# Designing an antibody against a VRR-NUC domain protein

The target is a VRR-NUC domain-containing protein from Lactobacillus. Its site combines a helical surface with neighboring loops and strand residues.

Target sequence: MQKKIQLALSKHQCTVFRANVGKIRLPDGRFFSTGLPKGFSDLFGFRWTDGKVFFIEVKRADGKARAEQTTFHKMLQSHNIIHGIARTVNDALMIIDGGLVGYGY

Starting antibody Fv: VH: QVQLQESGPGLVKPSETLSLTCTVSGYSITNEDKWNWIRQPFGKGLEWMGYIFYNGNTNFNPSLKNRVTISRDTSKNQFSLKLSSVTAADTAVYYCARLNYKLYFDYWGQGTTVTVSS VL: DIQMTQSPSSLSASVGDRVTITCRASQDVFDVLNWYQQKPGKAPKLLIYYAKDLYSGVPSRFSGSGSGTDYTFTISSLQPEDIATYFCQQSLSYPLTFGGGTKLEIK

The predicted pose of the binder on its target:
């Protein structure tokens, strides 16, 4: 679903990136941090028409937000940042085109 | 209830500029919807011409080769189409329509026929 | 640009018949595809959105299906008031594009 959403968004007057979150174990046993906090959304980017940023958390039909994702959502909500939970391509498009804040939380 | 109504001259001479206005009632054009012009030549399909967005930004069909301008007057809750250098091929019914955030056209004007003739 | 190829271009059927119209997109439209009805002299009216969702107030004999590039619109039991031109429309990518239409007539 995430790859399908990302591909659809790339065709829809916006720029979208996939976020890598957490630490990666290097072959020598050390860790490399990505610098993004736990709970950071799966996809993020900006709308071309007005430059507004968006954050999309991708969930299965029965998926629920984890505590870290709820914390990240509250931060986004407090600044009126476009964001929400998408379970389908349709959800993601509605969040972005509608400028929805906190959709699905 | 949202209502859209096209107005403007029904006859335009070749090489002149076609100018139409859509008046919107029951809903503000400054909300986050896209306000579109769509035309239909007689006996043919529909052609999307362009939109104006809530912030005034526009997007036009490249097939119209920069002949299209869409503007708005938020104080009158109106948006307008100008199509320059018209020919007989521009004879059509012209519709204004709202594309909502769910990406469908839910409200249309009744359409206005514009004939390009000498 | 995403081209929408609709078939057939015209169709005659009897009241009570099942009617099927197809729409093919030149590339995946991710179900962001709508169906409209246009009666002579009138503006189009939305019937189906997101490929299969019935718009408010639309009779249940109308339905949509399909995915990817191939989409189908169905009238389960044709009624006299269904005489119209039907067309599909994609909203994934700009320019927004419409199918060429299917003129539906009653025998």
């Amino acid at each position: 679903m995430q790859k399908k959403i990302q591909l659809a968004l790339s065709k829809h007057q916006c720029t979208v990136f996939r976020a890598n979150v957490g630490k990666i174990r290097l072959p020598d046993g050390r860790f490399f941090s990505t610098g993004l906090p736990k709970g950071f959304s799966d996809l993020f980017g900006f709308r071309w028409t007005d430059g507004k940023v968006f954050f999309i958390e991708v969930k299965r039909a029965d998926g629920k937000a984890r505590a870290e994702q709820t914390t990240f959502h509250k931060m986004l909500q407090s600044h009126n940042i476009i964001h929400g939970i998408a379970r389908t391509v349709n959800d993601a498009l509605m969040i972005i085109d509608g400028g929805l804040v906190g959709y699905g939380y | 209830q949202v209502q859209l109504q096209e107005s403007g001259p029904g006859l335009v001479k070749p090489s002149e500029t076609l100018s139409l206005t859509c008046t919107v009632s029951g809903y503000s054009i400054t909300n986050e919807d896209k306000w579109n012009w769509i035309r239909q030549p007689f006996g043919k399909g529909l052609e999307w011409m362009g939109y104006i967005f809530y912030n005034g930004n526009t997007n036009f069909n490249p097939s119209l080769k920069n002949r299209v301008t869409i503007s708005r007057d938020t104080s009158k809750n109106q948006f307008s189409l100008k199509l320059s250098s018209v020919t007989a091929a521009d004879t059509a019914v012209y519709y204004c329509a709202r594309l909502n955030y769910k990406l469908y056209f839910d409200y249309w004007g009744q359409g206005t026929t514009v004939t390009v003739s000498s | 640009d995403i081209q929408m190829t609709q078939s057939p271009s015209s169709l005659s059927a009897s009241v009570g018949d099942r009617v099927t119209i197809t729409c093919r997109a030149s590339q995946d439209v991710f179900d962001v595809l709508n169906w409209y009805q246009q009666k002579p002299g009138k503006a189009p009216k939305l019937l189906i959105y997101y490929a299969k969702d019935l718009y408010s107030g639309v009779p249940s004999r109308f339905s949509g299906s399909g995915s990817g590039t191939d989409y189908t619109f169905t009238i389960s039991s044709l009624q006299p008031e269904d005489i119209a031109t039907y067309f599909c429309q994609q909203s994934l990518s700009y320019p927004l594009t419409f199918g060429g239409g299917t003129k539906l007539e009653i025998k």

Numbering runs sequentially along each chain. Antibody residues are marked heavy-chain or light-chain; all others belong to the target. Every structure and binding outcome here is a computer prediction, not a measurement. Each candidate is made from, and compared with, the best design so far, called the parent.

## Heavy-chain Tyr101 to Phe

Q: What does changing heavy-chain Tyr101 to Phe in CDR-H3 do?

A: It is expected to make little difference, so the parent stays. Both rings pack against Met94, Asp97 and Gly98, suggesting that the hydroxyl adds little.

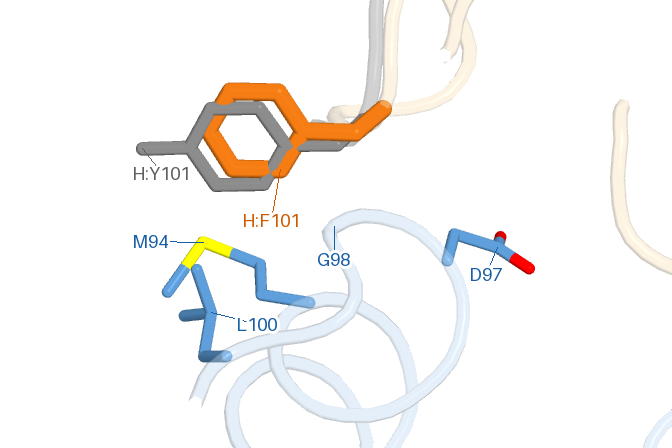
Heavy-chain Tyr101 to Phe near Met94, Asp97 and Gly98, with the old side chain gray, the new one orange and target residues blue. In every panel, a dashed line is a polar contact in that particular model; a bond that most other predictions lack is treated as absent in the text.

## Heavy-chain Tyr54 to Phe and Lys102 to Gly

Q: How does heavy-chain Tyr54 to Phe (CDR-H2) fare alongside Lys102 to Gly (CDR-H3)?

A: The pair is expected to hurt greatly and is dropped. In the parent, heavy-chain Tyr54 hydrogen-bonds to Asp50 and Lys52, while heavy-chain Lys102 rests against Met94. The candidate has no reliable pose, and the two effects cannot be separated.

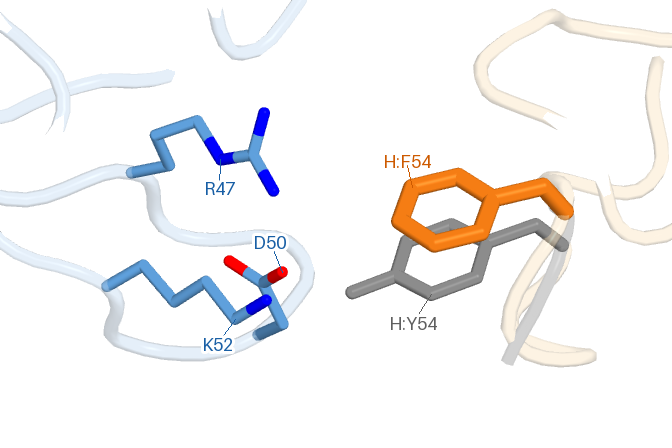
Heavy-chain Tyr54 to Phe near Arg47, Asp50 and Lys52.

## Heavy-chain Asn57 to Tyr

Q: What follows from heavy-chain Asn57 to Tyr in CDR-H2?

A: This is expected to help, and the candidate becomes the parent. A hydrogen bond to the Thr49 backbone gives way to packing against that residue. Covering this loop with a broad ring may be worth more than a polar bond that competes with water.

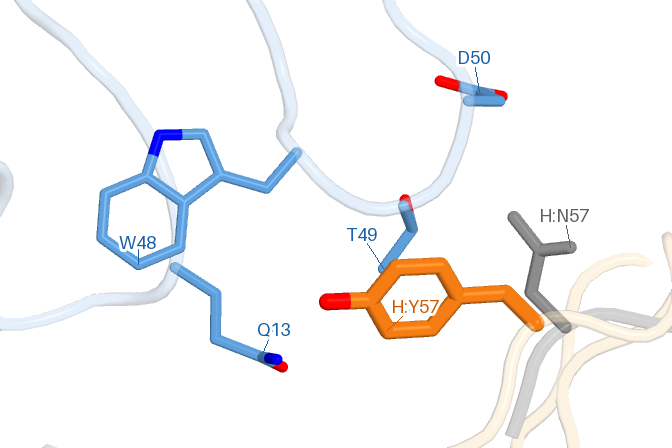
Heavy-chain Asn57 to Tyr near Gln13, Trp48, Thr49 and Asp50.

## Light-chain Ser91 to Leu and Leu92 to Gly

Q: What if CDR-L3 takes both light-chain Ser91 to Leu and Leu92 to Gly?

A: Together they are expected to hurt badly, so neither is kept. The serine only grazes His12, whereas the original leucine contacts Ala8 and Lys11 and bonds to His12 through its own backbone. No dependable pose emerges; added bulk, lost packing or a looser loop could each contribute.

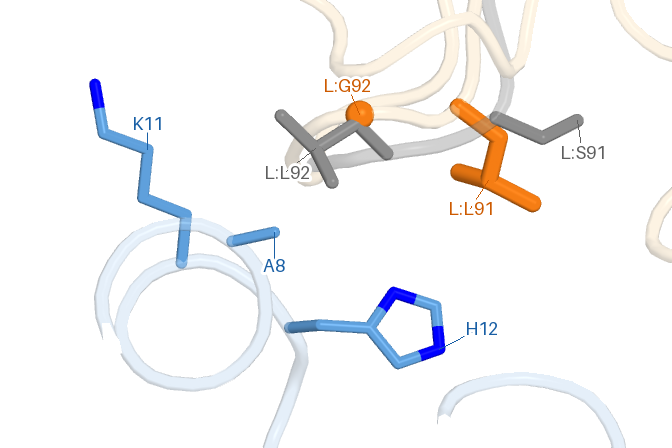
Light-chain Ser91 to Leu and Leu92 to Gly, overlaid on the parent's pose near Ala8, Lys11 and His12.

## Light-chain Phe30 to Glu

Q: How does light-chain Phe30 to Glu in CDR-L1 affect the design?

A: The change is expected to hurt severely and is discarded. The ring lies against Lys4, Leu7, Ala8 and Val89, but with glutamate the complex cannot be placed confidently. This mostly nonpolar patch probably suits a charge poorly, despite the nearby lysine.

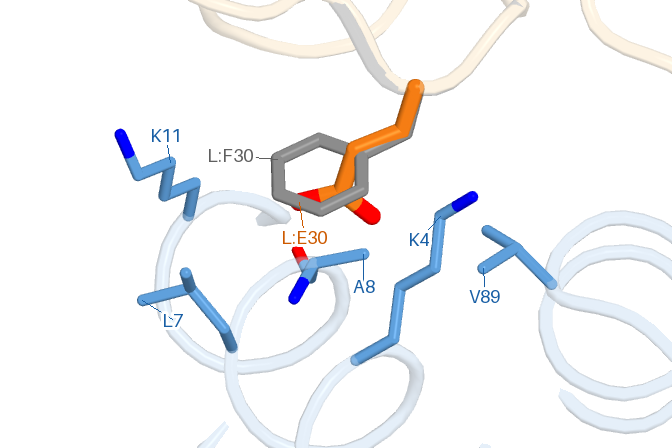
Light-chain Phe30 to Glu, overlaid on the parent's pose near Lys4, Leu7, Ala8 and Val89.

## Heavy-chain Tyr51 to Gln and light-chain Phe30 to Tyr

Q: What comes of heavy-chain Tyr51 to Gln (CDR-H2) with light-chain Phe30 to Tyr?

A: The combination is expected to hurt, and the parent stands. Heavy-chain 51 loses its hydrogen bond to Gln13, and the light-chain ring trades Leu7 for Lys11. New bonds to Arg47 and Gln13 form elsewhere, but a Lys52 salt bridge and a bond to the Lys11 backbone disappear. Neither change can be singled out.

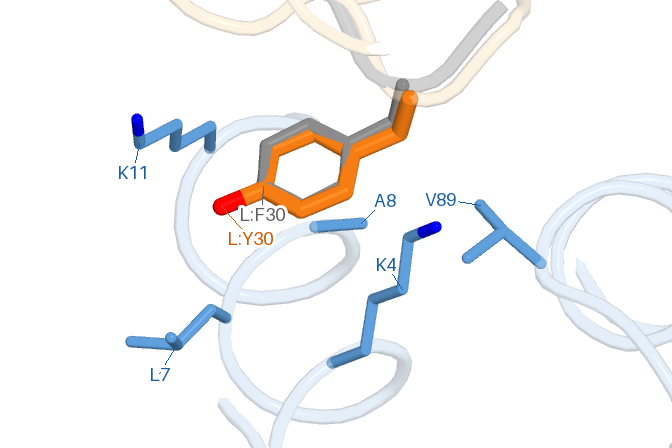
Light-chain Phe30 to Tyr near Lys4, Leu7, Ala8, Lys11 and Val89.

## Heavy-chain Phe53 to Leu and light-chain Phe30 to Ile

Q: What happens with heavy-chain Phe53 to Leu (CDR-H2) plus light-chain Phe30 to Ile?

A: These changes are expected to hurt greatly and are left behind. The leucine still meets Thr49, but the isoleucine no longer reaches Lys4. Heavy-chain Tyr57 gains a bond to Gln13, while light-chain Ser93 loses its bond to the Lys11 backbone. Either smaller side chain may fit less snugly than the ring it replaces.

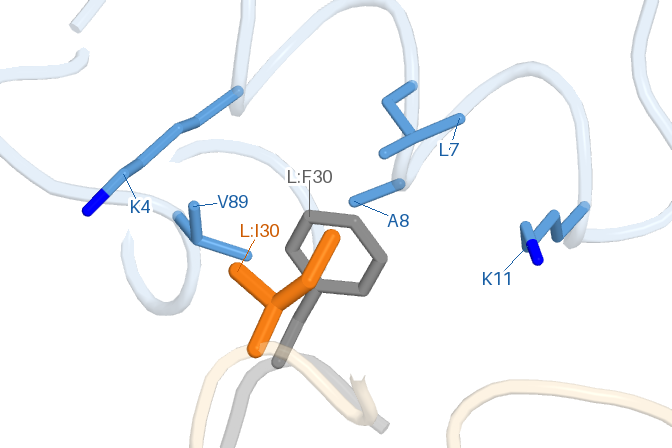
Light-chain Phe30 to Ile near Lys4, Leu7, Ala8 and Val89.

## Light-chain Phe30 to Leu

Q: How does light-chain Phe30 to Leu fare alone?

A: It is expected to hurt, so phenylalanine stays. Leucine keeps Leu7 and Ala8 but misses Lys4 and Val89. Light-chain Ser93 again loses its bond, though heavy-chain Leu103 gains contact with Asp97. The patch seems to need breadth as well as hydrophobicity.

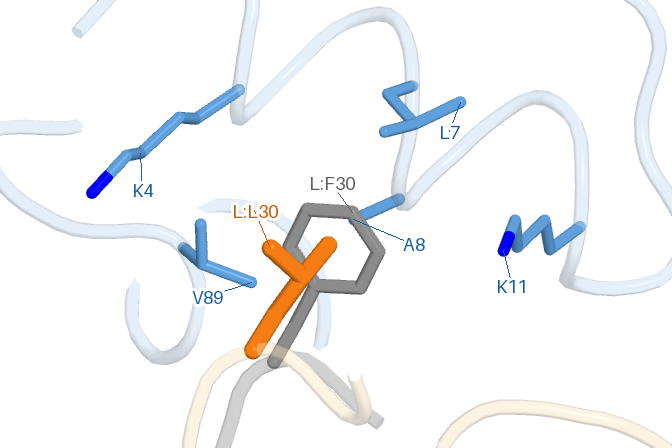
Light-chain Phe30 to Leu near Lys4, Leu7, Ala8 and Val89.

## Heavy-chain Tyr57 to Trp and light-chain Tyr94 to Leu

Q: What is the effect of heavy-chain Tyr57 to Trp with light-chain Tyr94 to Leu (CDR-L3)?

A: The pair is expected to hurt badly and is not adopted. The parent's tyrosines contact Thr49 and Gln13, respectively. The candidate's placement is too uncertain to show whether either replacement fits.

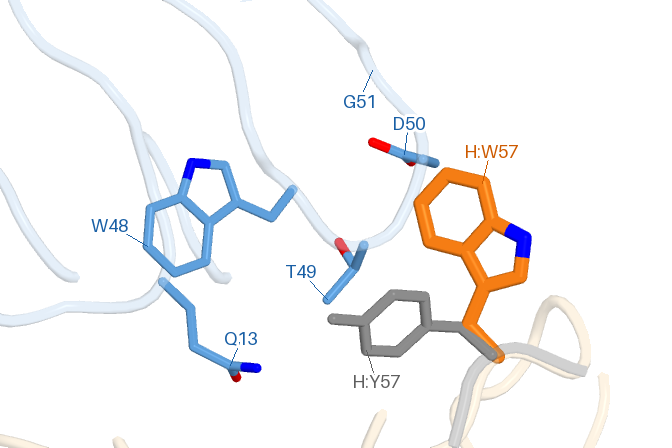
Heavy-chain Tyr57 to Trp, overlaid on the parent's pose near Gln13, Trp48 and Thr49.

## Heavy-chain Asn55 to Gln and Leu103 to Thr

Q: What do heavy-chain Asn55 to Gln (CDR-H2) and Leu103 to Thr (CDR-H3) do together?

A: They are expected to hurt, leaving the parent in place. The longer glutamine leans on Asp50 instead of bonding to the Thr49 backbone. Leucine packs against His12 and Leu93, whereas the smaller, more polar threonine merely brushes His12 and Asp97. Salt bridges to Lys52 and Asp97 and a hydrogen bond to Asp50 also vanish, suggesting a wider loosening.

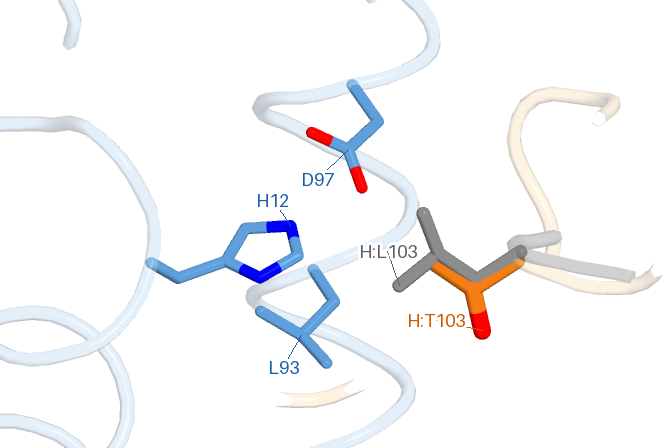
Heavy-chain Leu103 to Thr near His12, Leu93 and Asp97.

## Light-chain Ser91 to Ala

Q: What does light-chain Ser91 to Ala do?

A: Predicted binding is about the same, and serine is retained. Both small residues scarcely reach His12, so the hydroxyl appears dispensable.

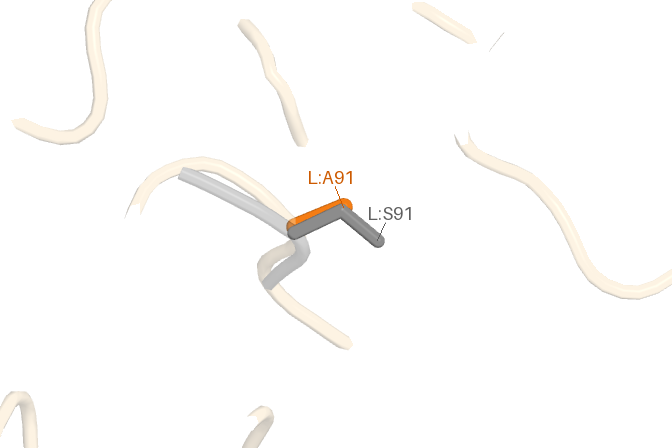
Light-chain Ser91 to Ala, with no target residue close enough to draw.

## Light-chain Tyr50 to Asn and Tyr94 to Ile

Q: How does light-chain Tyr50 to Asn (CDR-L2) fare with Tyr94 to Ile?

A: The pair is expected to help, and both changes pass into the new parent. Asparagine keeps the packing against Asn90 but gives up the tyrosine's bond to that residue's backbone. Isoleucine maintains the Gln13 contact, while heavy-chain Tyr51 loses its bond to Gln13. These contacts do not explain the gain or show which change supplies it.

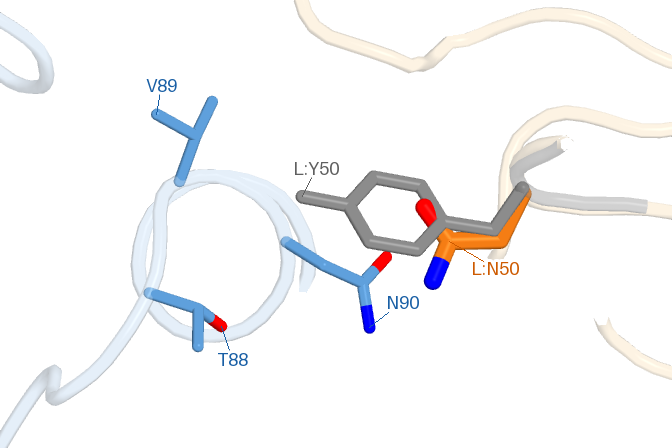
Light-chain Tyr50 to Asn near Thr88, Val89 and Asn90.

## Heavy-chain Tyr51 to Ile and Lys102 to Leu

Q: What results from heavy-chain Tyr51 to Ile with Lys102 to Leu?

A: This combination is expected to hurt severely and is set aside. The tyrosine now only skims Thr49, and the lysine lies against Met94. Leucine might seem a natural partner for methionine, but without a trustworthy pose its contribution is unknown.

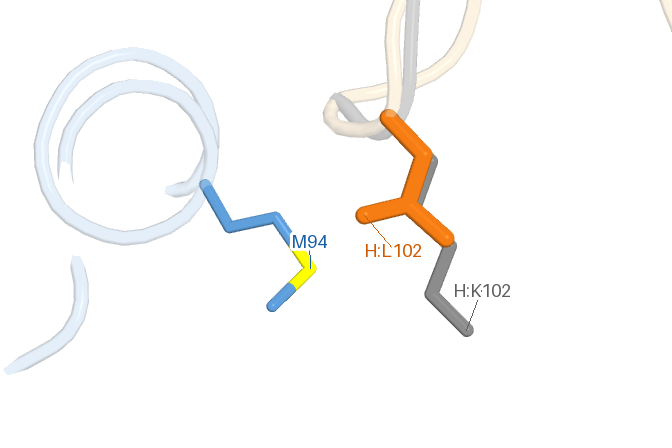
Heavy-chain Lys102 to Leu, overlaid on the parent's pose near Met94.

## Light-chain Leu92 to Tyr

Q: What happens on changing light-chain Leu92 to Tyr?

A: It is expected to hurt greatly, so leucine remains. The leucine packs against Lys11, and its backbone bonds to His12; tyrosine yields no convincing pose. A long, rigid side chain may crowd this end of the target's helix.

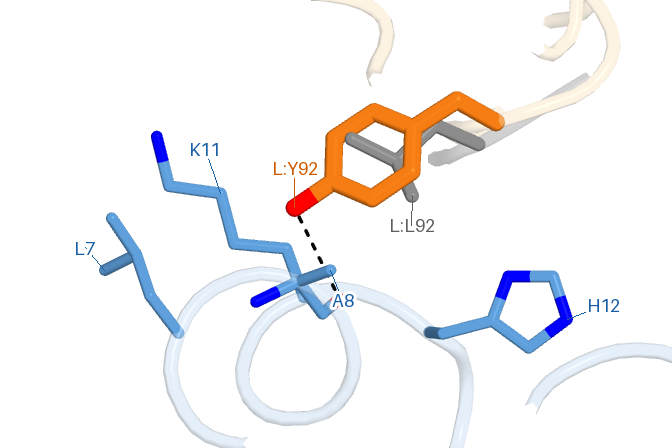
Light-chain Leu92 to Tyr near Leu7, Ala8, Lys11 and His12.

## Heavy-chain Tyr101 to Phe in the current parent

Q: How does heavy-chain Tyr101 to Phe fare in this background?

A: No real change in binding is expected, and tyrosine stays. Either ring again covers Met94, Asp97 and Gly98.

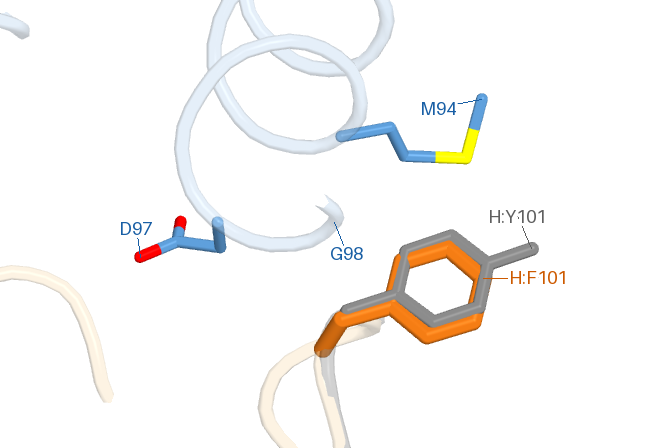
Heavy-chain Tyr101 to Phe near Met94, Asp97 and Gly98.

## Heavy-chain Tyr54 to Arg

Q: What follows from heavy-chain Tyr54 to Arg?

A: Arginine is expected to help and is carried forward. The hydrogen bond to Asp50 is lost, and the new positive charge sits near Arg47 and Lys52, which would normally repel it. Heavy-chain Glu32 gains contact with Gly98 and leaves the like-charged Asp50, but loses its Lys52 salt bridge. That rearrangement may contribute, though the contacts offer no clear explanation.

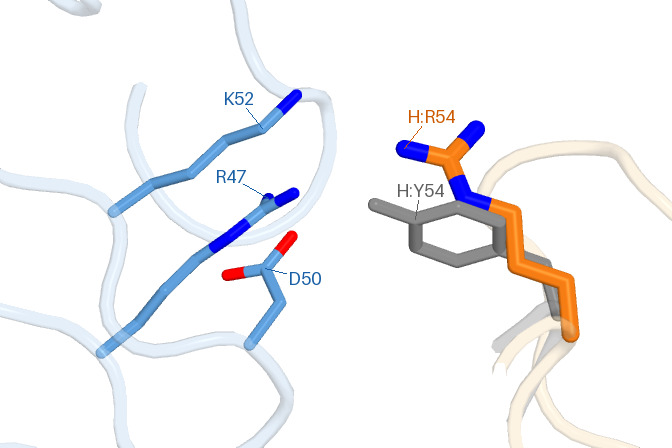
Heavy-chain Tyr54 to Arg near Arg47, Asp50 and Lys52.

## Light-chain Leu92 to Phe

Q: What does light-chain Leu92 to Phe do?

A: The change is expected to hurt and is not kept. The ring preserves the backbone bond and extends packing from Lys11 to Ala8 and His12. However, light-chain Gln27 and Ser93 lose their bonds to Lys11, and heavy-chain Leu103 loses His12. The extra bulk apparently comes at its neighbors' expense.

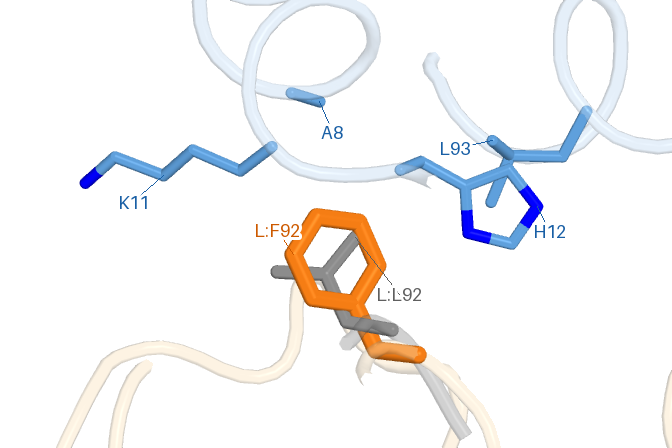
Light-chain Leu92 to Phe near Ala8, Lys11, His12 and Leu93.

## Heavy-chain Tyr51 to Ile

Q: How does heavy-chain Tyr51 to Ile fare alone?

A: It is expected to hurt badly, so the parent holds. Tyrosine makes only glancing contact with Thr49, and isoleucine has no stable target contact. Yet the pose shifts, with heavy-chain Phe53 losing Asp50 and heavy-chain Tyr57 losing Trp48. Heavy-chain Tyr51 may therefore brace CDR-H2, and its loss could account for the earlier result with heavy-chain Lys102 to Leu.

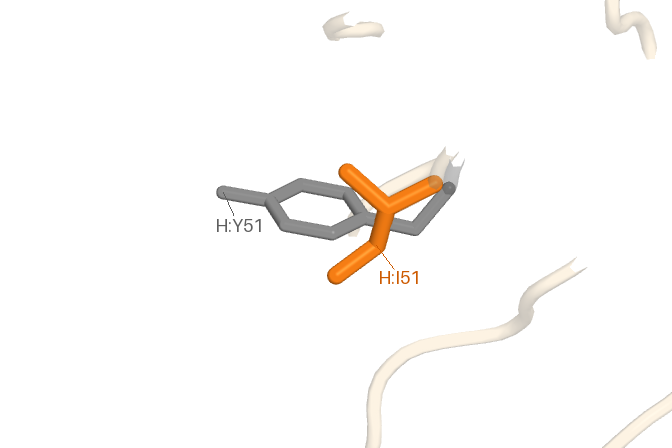
Heavy-chain Tyr51 to Ile, with the parent overlaid on the candidate's pose and no target residue close enough to draw.

## The resulting design

The best design carries heavy-chain Tyr54 to Arg and Asn57 to Tyr, plus light-chain Tyr50 to Asn and Tyr94 to Ile. Its modelled interface is confident, and its predicted binding is far better than the starting antibody's.

Final antibody Fv: VH: QVQLQESGPGLVKPSETLSLTCTVSGYSITNEDKWNWIRQPFGKGLEWMGYIFRNGYTNFNPSLKNRVTISRDTSKNQFSLKLSSVTAADTAVYYCARLNYKLYFDYWGQGTTVTVSS VL: DIQMTQSPSSLSASVGDRVTITCRASQDVFDVLNWYQQKPGKAPKLLIYNAKDLYSGVPSRFSGSGSGTDYTFTISSLQPEDIATYFCQQSLSIPLTFGGGTKLEIK

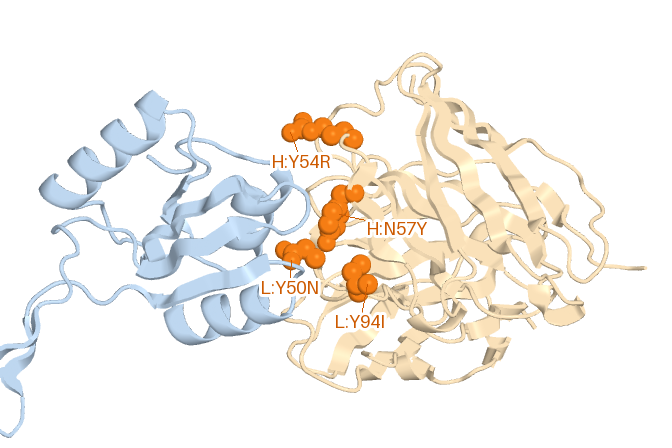
The final complex, with the target pale blue, the antibody pale orange and side chains that differ from the start as orange spheres.

## What this target wants

On the helices, the predictions favor a broad nonpolar ring at light-chain 30, leucine at light-chain 92, and either Tyr or Phe at heavy-chain 101. Heavy-chain Leu103 and Lys102 add packing, although neither is changed alone.

Along the Trp48 to Asp50 loop, they favor tyrosine at heavy-chain 57, with heavy-chain Tyr51 as a likely support and heavy-chain Phe53 and Asn55 retained. Arginine is preferred at heavy-chain 54 for unclear reasons, and light-chain Asn50 and Ile94 are supported only as a pair. The final model also keeps salt bridges from heavy-chain Glu32 to Arg47 and heavy-chain Lys34 to Asp97, and hydrogen bonds from light-chain Gln27 and Ser93 to Lys11.

The predictions argue against an acidic or smaller side chain at light-chain 30, aromatic bulk at light-chain 92, and isoleucine at heavy-chain 51, where even a residue with little target contact appears to matter.